The target was a CS domain-containing protein from Paralvinella palmiformis, possibly a single domain of it. The site lay mostly across its strands and neighbouring loops.

Target sequence: MAEGSLSDGRFPPEIVVSDDDPSRGYFTIIMTIPKMRVKSSWKGVKRIIEVENGKQKIDINNESVSVHIQIQDDGKTMTYSYVKKLPEDVIPIKCDFKLKKEQVRLTLRKKENNSWGQHSSHFMKRS

The binder was a 64-residue miniprotein with an opening loop and two helices.

Starting sequence: QRRRGALAYTPEERRLDARYDRILFRFQRRVIRGEASPAEKRAFDEWQDRTYDRELDAIRARAQ

The two are predicted to dock like this:
Amino acid sequence: MAEGSLSDGRFPPEIVVSDDDPSRGYFTIIMTIPKMRVKSSWKGVKRIIEVENGKQKIDINNESVSVHIQIQDDGKTMTYSYVKKLPEDVIPIKCDFKLKKEQVRLTLRKKENNSWGQHSSHFMKRS
Amino acid sequence: QRRRGALAYTPEERRLDARYDRILFRFQRRVIRGEASPAEKRAFDEWQDRTYDRELDAIRARAQ
């Protein structure tokens, strides 16, 4: 691969915060992706928000999350990656992600309603 | 209470997000009911993209 370091050179998100809501069984991860812009559109009645200046690949499985955002800004390409093994399973069909300017938000529905507050450093840890 | 290590997602940003989520919710109900024309949908998207970005940038500039 001619661009191995660029395609493999992944940066962590600039800032990651998490919020555990054990009363409702949700865990939220919010990450900042510098210079990420988004564009809104409609497909029928469904609102679509996508990365405007790059590409996105976001996967939420029962035991892991992965976010890969490629940004093109001022002729430069930057790739951000956030990949975490979850401390316990989630229910993927009840999970969601949302995009806003420079923000990716993951909302995870925990399969068992246990507290994840003790895992906050794991989620905020770089790489 | 939000963890200290990532103050870039401030209470002000959280309030901005909550406000725009409510605005989107109300507009999306109009879309589902067939009460928004294609032109109104485009105008909404253009306004939200521009205005949200401007307000977020202002919040972050004040936090510098």
């Amino acid at each position: 691969m001619a661009e191995g370091s660029l395609s493999d050179g992944r940066f962590p998100p600039e800032i990651v915060v998490s919020d555990d809501d054990p009363s409702r069984g949700y865990f939220t991860i919010i990450m900042t992706i510098p210079k990420m812009r988004v564009k809104s559109s409609w497909k029928g009645v469904k609102r679509i928000i996508e990365v405007e200046n790059g590409k996105q690949k976001i996967d939420i499985n029962n035991e892991s999350v992965s976010v890969h955002i490629q940004i093109q800004d001022d002729g430069k390409t930057m790739t951000y990656s956030y990949v975490k093994k979850l401390p316990e399973d989630v229910i993927p069909i009840k999970c969601d992600f949302k995009l806003k300017k420079e923000q990716v938000r993951l909302t995870l529905r925990k399969k068992e309603n246990n507290s994840w507050g003790q895992h906050s450093s794991h989620f905020m840890k770089r790489s | 209470q939000r963890r200290r290590g990532a103050l870039a997602y401030t209470p002000e940003e959280r309030r901005l997000d909550a406000r725009y989520d409510r605005i989107l919710f109300r507009f999306q109900r109009r879309v589902i009911r067939g009460e928004a024309s294609p032109a109104e949908k485009r105008a909404f998207d253009e306004w939200q993209d521009r205005t949200y970005d401007r307000e977020l940038d202002a919040i972050r500039a004040r936090a510098q």

The target offered a patch around Trp42, Val45 and Arg47, a basic cluster of Lys100, Lys101 and Arg105, and a hydrophobic surface including Ile15 and Ile30. All structures and binding effects here were computed, and only experiments could confirm them. Each trial changed the best binder so far, called the template, and was judged against it.

## Trial 1: Position 6

The change p.Ala6Gln left predicted binding about the same and was not kept. In the opening loop, alanine had no stable partner, while the longer glutamine reached target Ile15, apparently to little benefit.

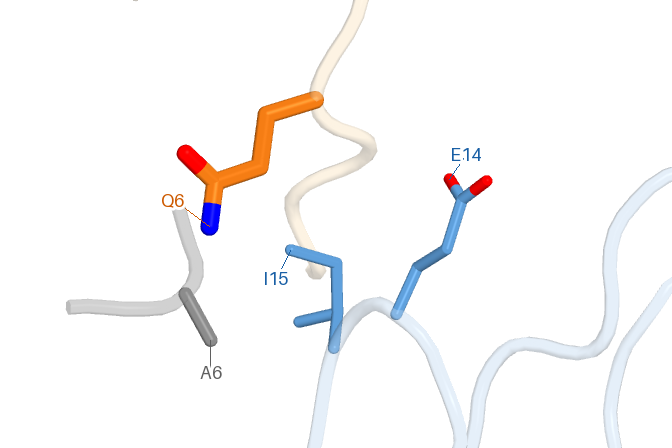
The p.Ala6Gln change near target Glu14 and Ile15, with the old side chain gray, the new one orange and target residues blue. Here and below, any dashes link polar atoms that lie close in one sampled model; the text follows the consensus of the predictions, so the two can differ.

## Trial 2: Positions 3, 9 and 41

Together, p.Arg3Met, p.Tyr9Ser and p.Lys41Phe were predicted to diminish binding sharply. Binder Arg3 had no regular contact, but Tyr9 had rested on target Val17 and Ile30 and hydrogen-bonded to Arg105. In helix 2, Lys41 had engaged target Trp42 and the Gly44 backbone. No reliable pose emerged, and no single change could be blamed.

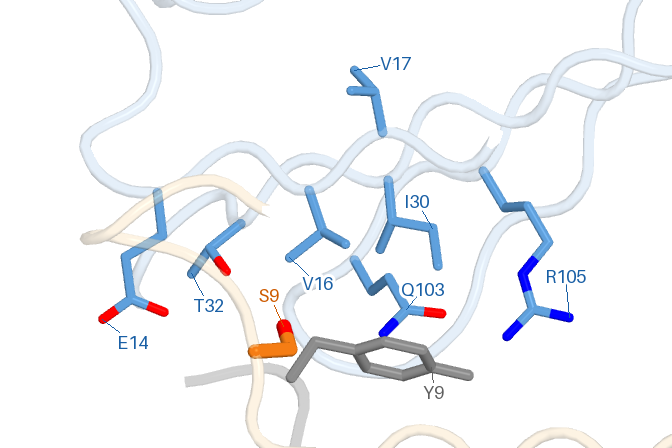
The p.Tyr9Ser change among target residues including Val17, Ile30 and Arg105.

## Trial 3: Position 24

Predicted binding fell steeply with p.Leu24Tyr. The helix 1 leucine had lain against target Arg47. Perhaps the larger ring did not fit these surroundings, but the variant's placement was too uncertain to tell.

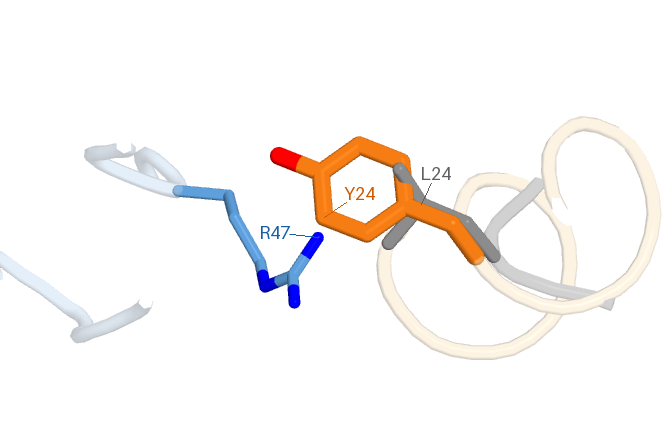
The p.Leu24Tyr variant overlaid on the earlier pose, beside target Arg47.

## Trial 4: Position 44

In helix 2, p.Phe44Asp was predicted to diminish binding greatly. Phenylalanine had only grazed target Trp42 and Arg47, yet the variant could not be placed confidently. A new carboxylate beside binder Asp45 may have concentrated too much negative charge.

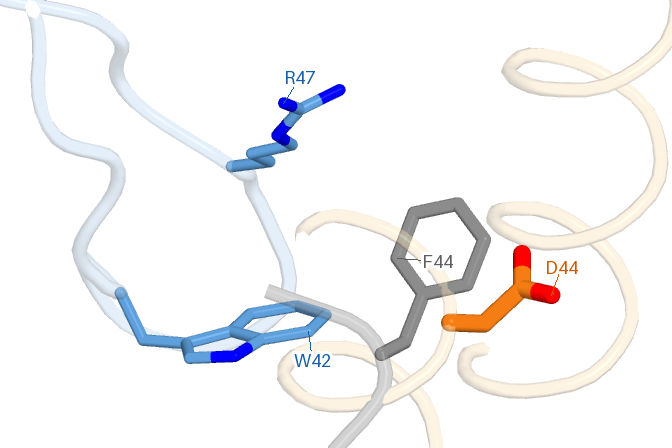
The p.Phe44Asp change beside target Trp42 and Arg47.

## Trial 5: Positions 6, 45 and 48

Combining p.Ala6Gln, p.Asp45Asn and p.Gln48Phe was predicted to boost binding, and all three entered the template. Asn45 traded aspartate's salt bridge with target Arg47 for a hydrogen bond, and both bonded to and leaned on target Trp42. Phe48 replaced a hydrogen bond to that arginine with packing, a pairing that suits aromatic rings. Gln6 merely brushed target Ile15 and had been neutral alone, so the helix 2 pair probably mattered more.

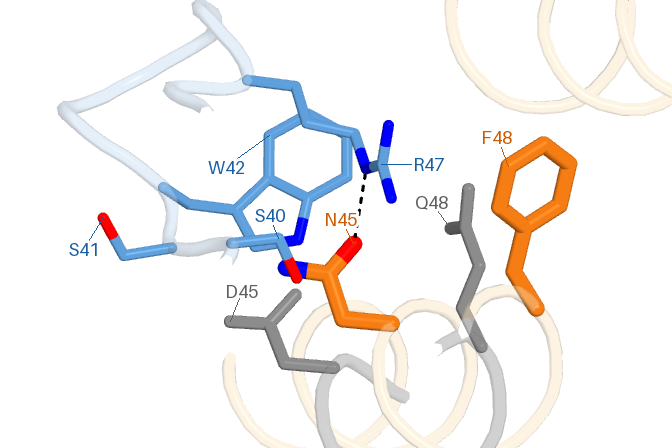
The p.Asp45Asn and p.Gln48Phe changes with target Ser40, Trp42 and Arg47.

## Trial 6: Position 49

With p.Asp49Thr, predicted binding held roughly level, and the template stayed. Aspartate had hydrogen-bonded to target Ser40 and formed a salt bridge with Arg47, whereas threonine scarcely reached either. The contacts did not explain why this helix 2 position tolerated the loss.

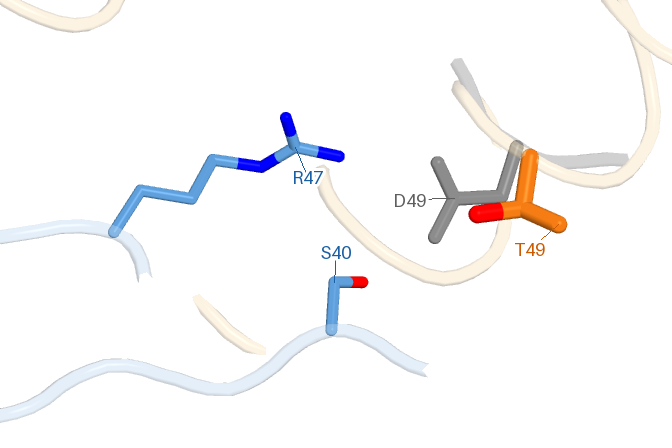
The p.Asp49Thr change near target Ser40 and Arg47.

## Trial 7: Position 17

A large drop in predicted binding followed p.Asp17Ser. From helix 1, aspartate had made salt bridges to target Lys100 and Arg105. Serine managed only a hydrogen bond to the lysine, suggesting that the basic cluster needed a negative charge here.

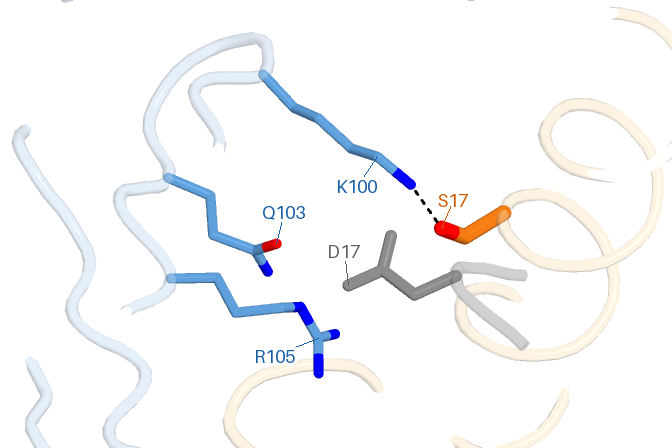
The p.Asp17Ser change facing target Lys100, Gln103 and Arg105.

## Trial 8: Position 52

The change p.Tyr52Phe was predicted to diminish binding severely. The helix 2 tyrosine had packed against target Lys100, while phenylalanine only skimmed Lys101. The binder shifted, and its Tyr9 left target Ile30. The missing hydroxyl may have helped seat the ring in this polar region.

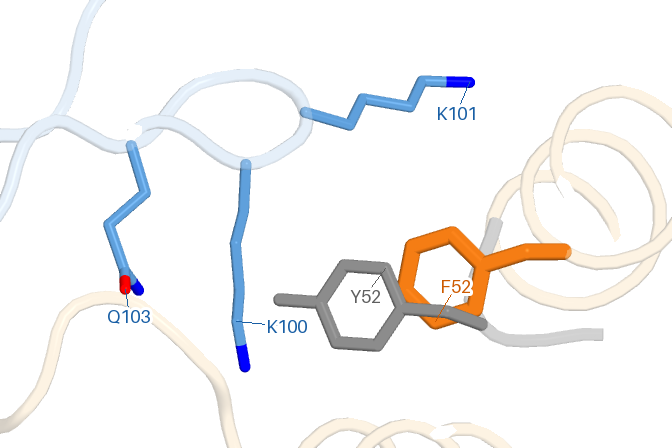
The p.Tyr52Phe change with target Lys100, Lys101 and Gln103.

## Trial 9: Positions 6, 9 and 48

As a set, p.Gln6Ser, p.Tyr9Gly and p.Phe48Tyr diminished predicted binding. Ser6 grazed target Val16 instead of Ile15, Gly9 lost the contact with target Ile30, and Tyr48 still lay on target Arg47. The pose moved, separating binder Tyr52 from target Lys100. A more flexible loop was a possible cause, though no change was isolated.

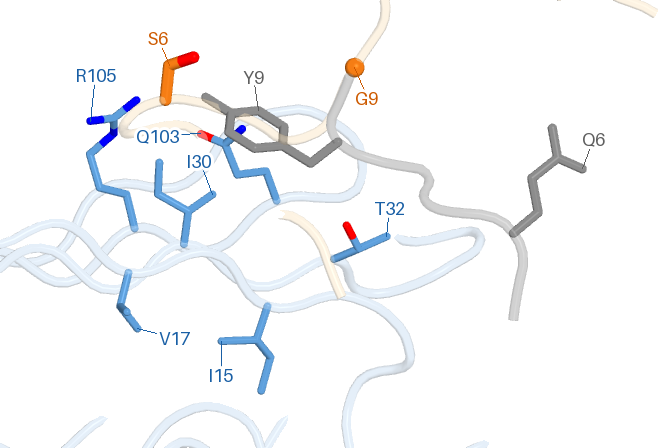
The p.Tyr9Gly and p.Gln6Ser changes near target Ile15, Ile30 and Arg105.

## Trial 10: Position 45

Binding was predicted to be far weaker with p.Asn45Tyr. Asparagine had hydrogen-bonded to target Trp42 and Arg47. The variant had no dependable pose, possibly because the ring was too bulky for that space.

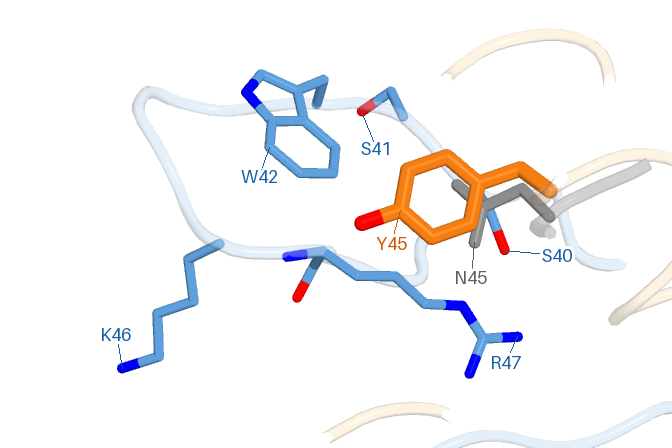
The p.Asn45Tyr change amid target Ser40, Trp42 and Arg47.

## Trial 11: Position 41

On its own, p.Lys41Thr was predicted to diminish binding greatly. Threonine still touched target Trp42, but the hydrogen bonds to that residue and the target's Gly44 backbone disappeared. Lysine's reach probably mattered, and threonine is also less comfortable in a helix.

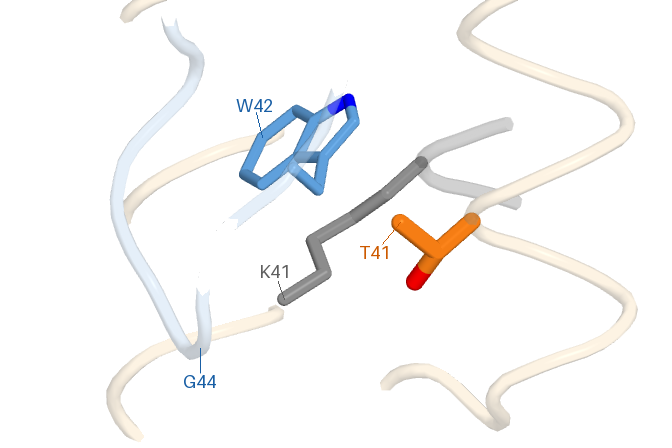
The p.Lys41Thr change beside target Trp42 and Gly44.

## Trial 12: Position 44

Made on the current template, p.Phe44Asp was predicted to boost binding and was kept. A glancing contact with target Trp42 gave way to a salt bridge with Arg47. Binder Asn45 released both residues and bonded through its backbone to target Ser40, while binder Gln28 and Ile32 settled against target Trp42 and Val45, respectively.

The same change had fared badly in trial 4. With binder position 45 now neutral, Asp44 could plausibly pair with the arginine without an adjacent acid competing.

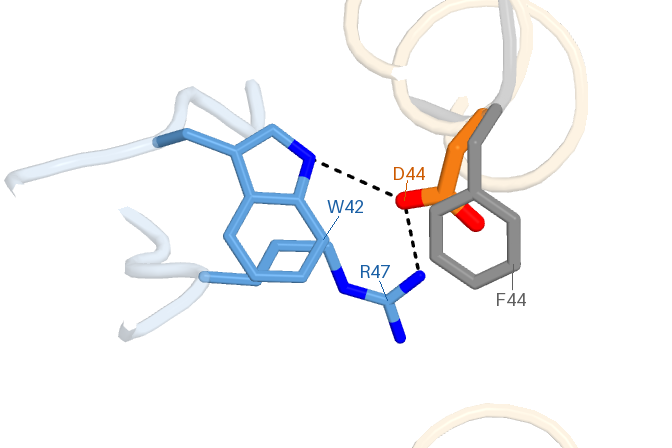
The p.Phe44Asp change near target Trp42 and Arg47, with the old binder overlaid on the new pose.

## Trial 13: Position 28

Predicted binding diminished sharply after p.Gln28Ile in helix 1. Isoleucine kept contact with target Trp42 and added Arg47, but could not reproduce glutamine's hydrogen bond to the target's Val45 backbone. Binder Asp49 also lost packing against target Lys39 and Ser40. Nonpolar contact seemed a poor substitute for the amide.

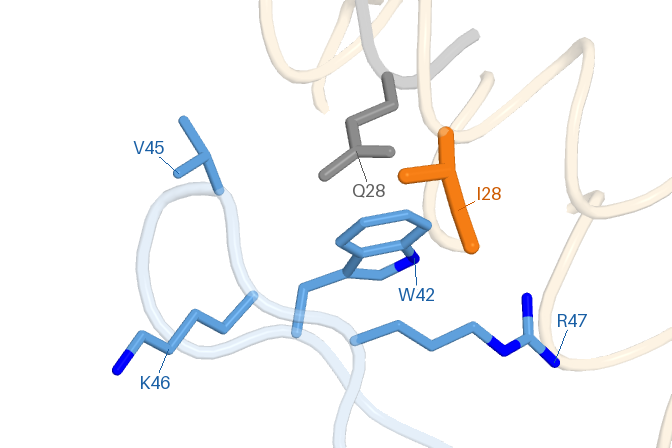
The p.Gln28Ile change with target Trp42, Val45 and Arg47.

## Trial 14: Position 24

The change p.Leu24Tyr was predicted to boost binding and joined the template. Like leucine, tyrosine lay against target Trp42 and Arg47, and it added a hydrogen bond to the arginine's backbone. Elsewhere, binder Leu7 gained packing with target Ile15, Val16 and Ile30. The changes adopted since trial 3, perhaps especially the removal of the binder's bulky Phe44, may have made room for the ring.

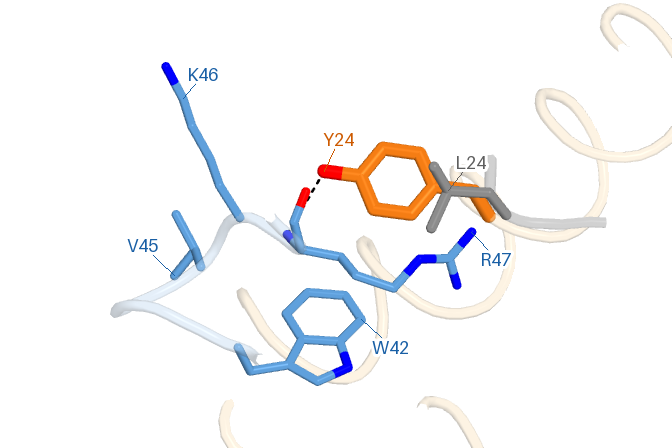
The p.Leu24Tyr change with target Trp42, Val45 and Arg47.

## Trial 15: Positions 1, 41 and 45

Introducing p.Gln1Ile, p.Lys41Leu and p.Asn45Ser caused a large loss of predicted binding. The binder's first residue gave up faint contacts with target Ser120 and Met124, while Leu41 still met target Trp42. Ser45 kept its backbone bond to target Ser40 but lost the other hydrogen bond and the packing with Ser40 and Ser41. Binder Leu7 also left target Val16 and Ile30. The individual effects could not be separated.

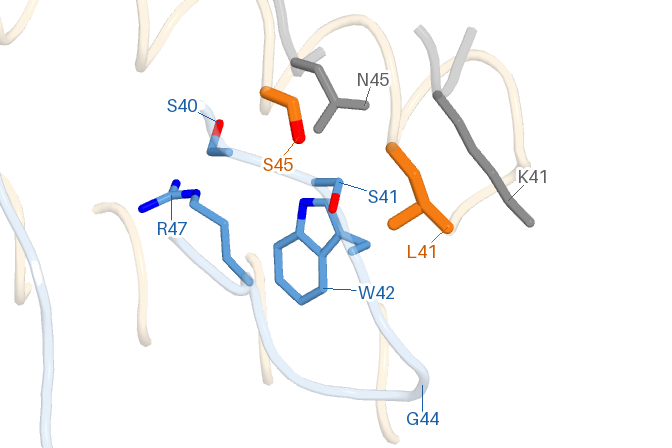
The p.Asn45Ser and p.Lys41Leu changes near target Ser40, Ser41 and Trp42.

## Trial 16: Position 27

In helix 1, p.Phe27Ser was predicted to diminish binding drastically. Phenylalanine had rested against target Trp42, and no convincing pose remained without it. A small polar residue presumably could not cover the tryptophan's broad surface.

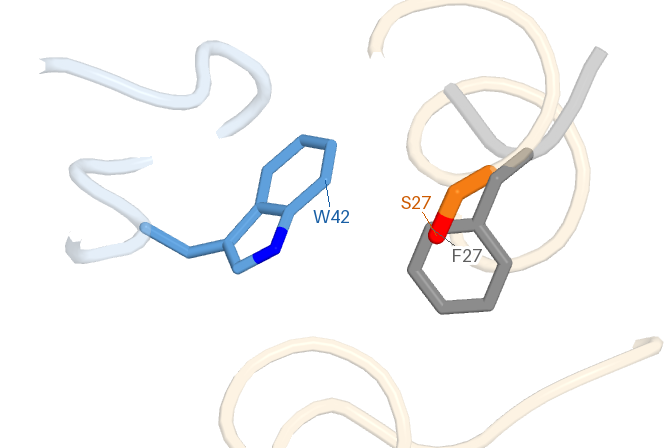
The p.Phe27Ser variant overlaid on the earlier pose, beside target Trp42.

## Trial 17: Positions 24, 31 and 57

The combination of p.Tyr24Glu, p.Val31Leu and p.Asp57Gln diminished predicted binding and was dropped. Glu24 exchanged the hydrogen bond to the target's Arg47 backbone for a salt bridge, and Leu31 preserved contact with target Trp42 and Val45. Gln57 lost the salt bridge to target Lys101, which also parted from binder Asp53. These losses may have outweighed the new charge pair.

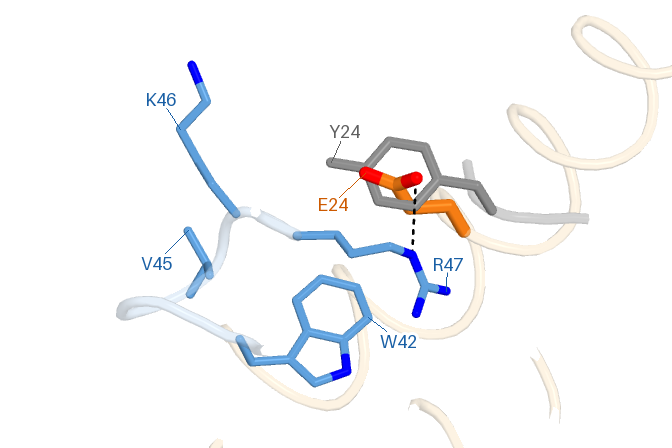
The p.Tyr24Glu change with target Trp42, Val45 and Arg47.

## What the predictions favored

The best design came from trial 14 and was predicted to bind far better than the start, with a confidently modelled interface. It carried p.Ala6Gln, p.Leu24Tyr, p.Phe44Asp, p.Asp45Asn and p.Gln48Phe.

Final sequence: QRRRGQLAYTPEERRLDARYDRIYFRFQRRVIRGEASPAEKRADNEWFDRTYDRELDAIRARAQ

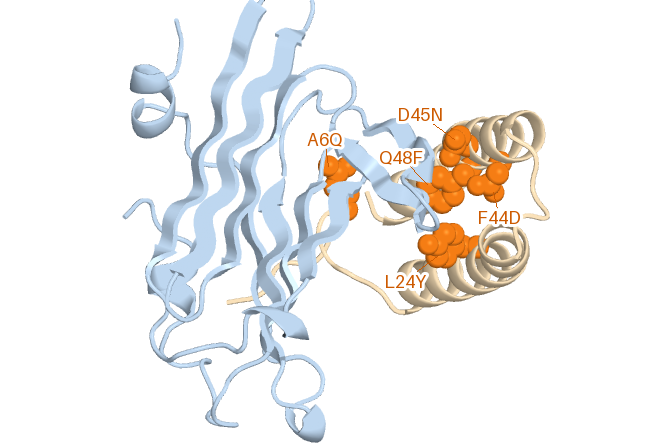
The final complex, with the target pale blue, the binder pale orange and side chains that differ from the start as orange spheres.

Around target Trp42, Val45 and Arg47, the predictions favored packing combined with well-placed polar groups. Binder Phe27, Val31, Ile32 and Phe48 supplied nonpolar surface, alongside the long chain of Lys41. Binder Tyr24 and Gln28 hydrogen-bonded to the target's backbone, and Asp44 paired with the arginine next to a compact, neutral Asn45.

At the target's basic cluster, they favored an acid at binder position 17 and a tyrosine at 52, with binder Glu13 and Asp57 making further salt bridges. In the binder's loop, Leu7 covered the hydrophobic strands and Tyr9 met target Arg105.

The predictions argued against serine at binder positions 17 or 27, beta-branched replacements at 28 or 41, a large ring at 45, and removing the hydroxyl at 52. Context mattered too: Asp44 and Tyr24 were favored only after neighbouring binder residues had changed.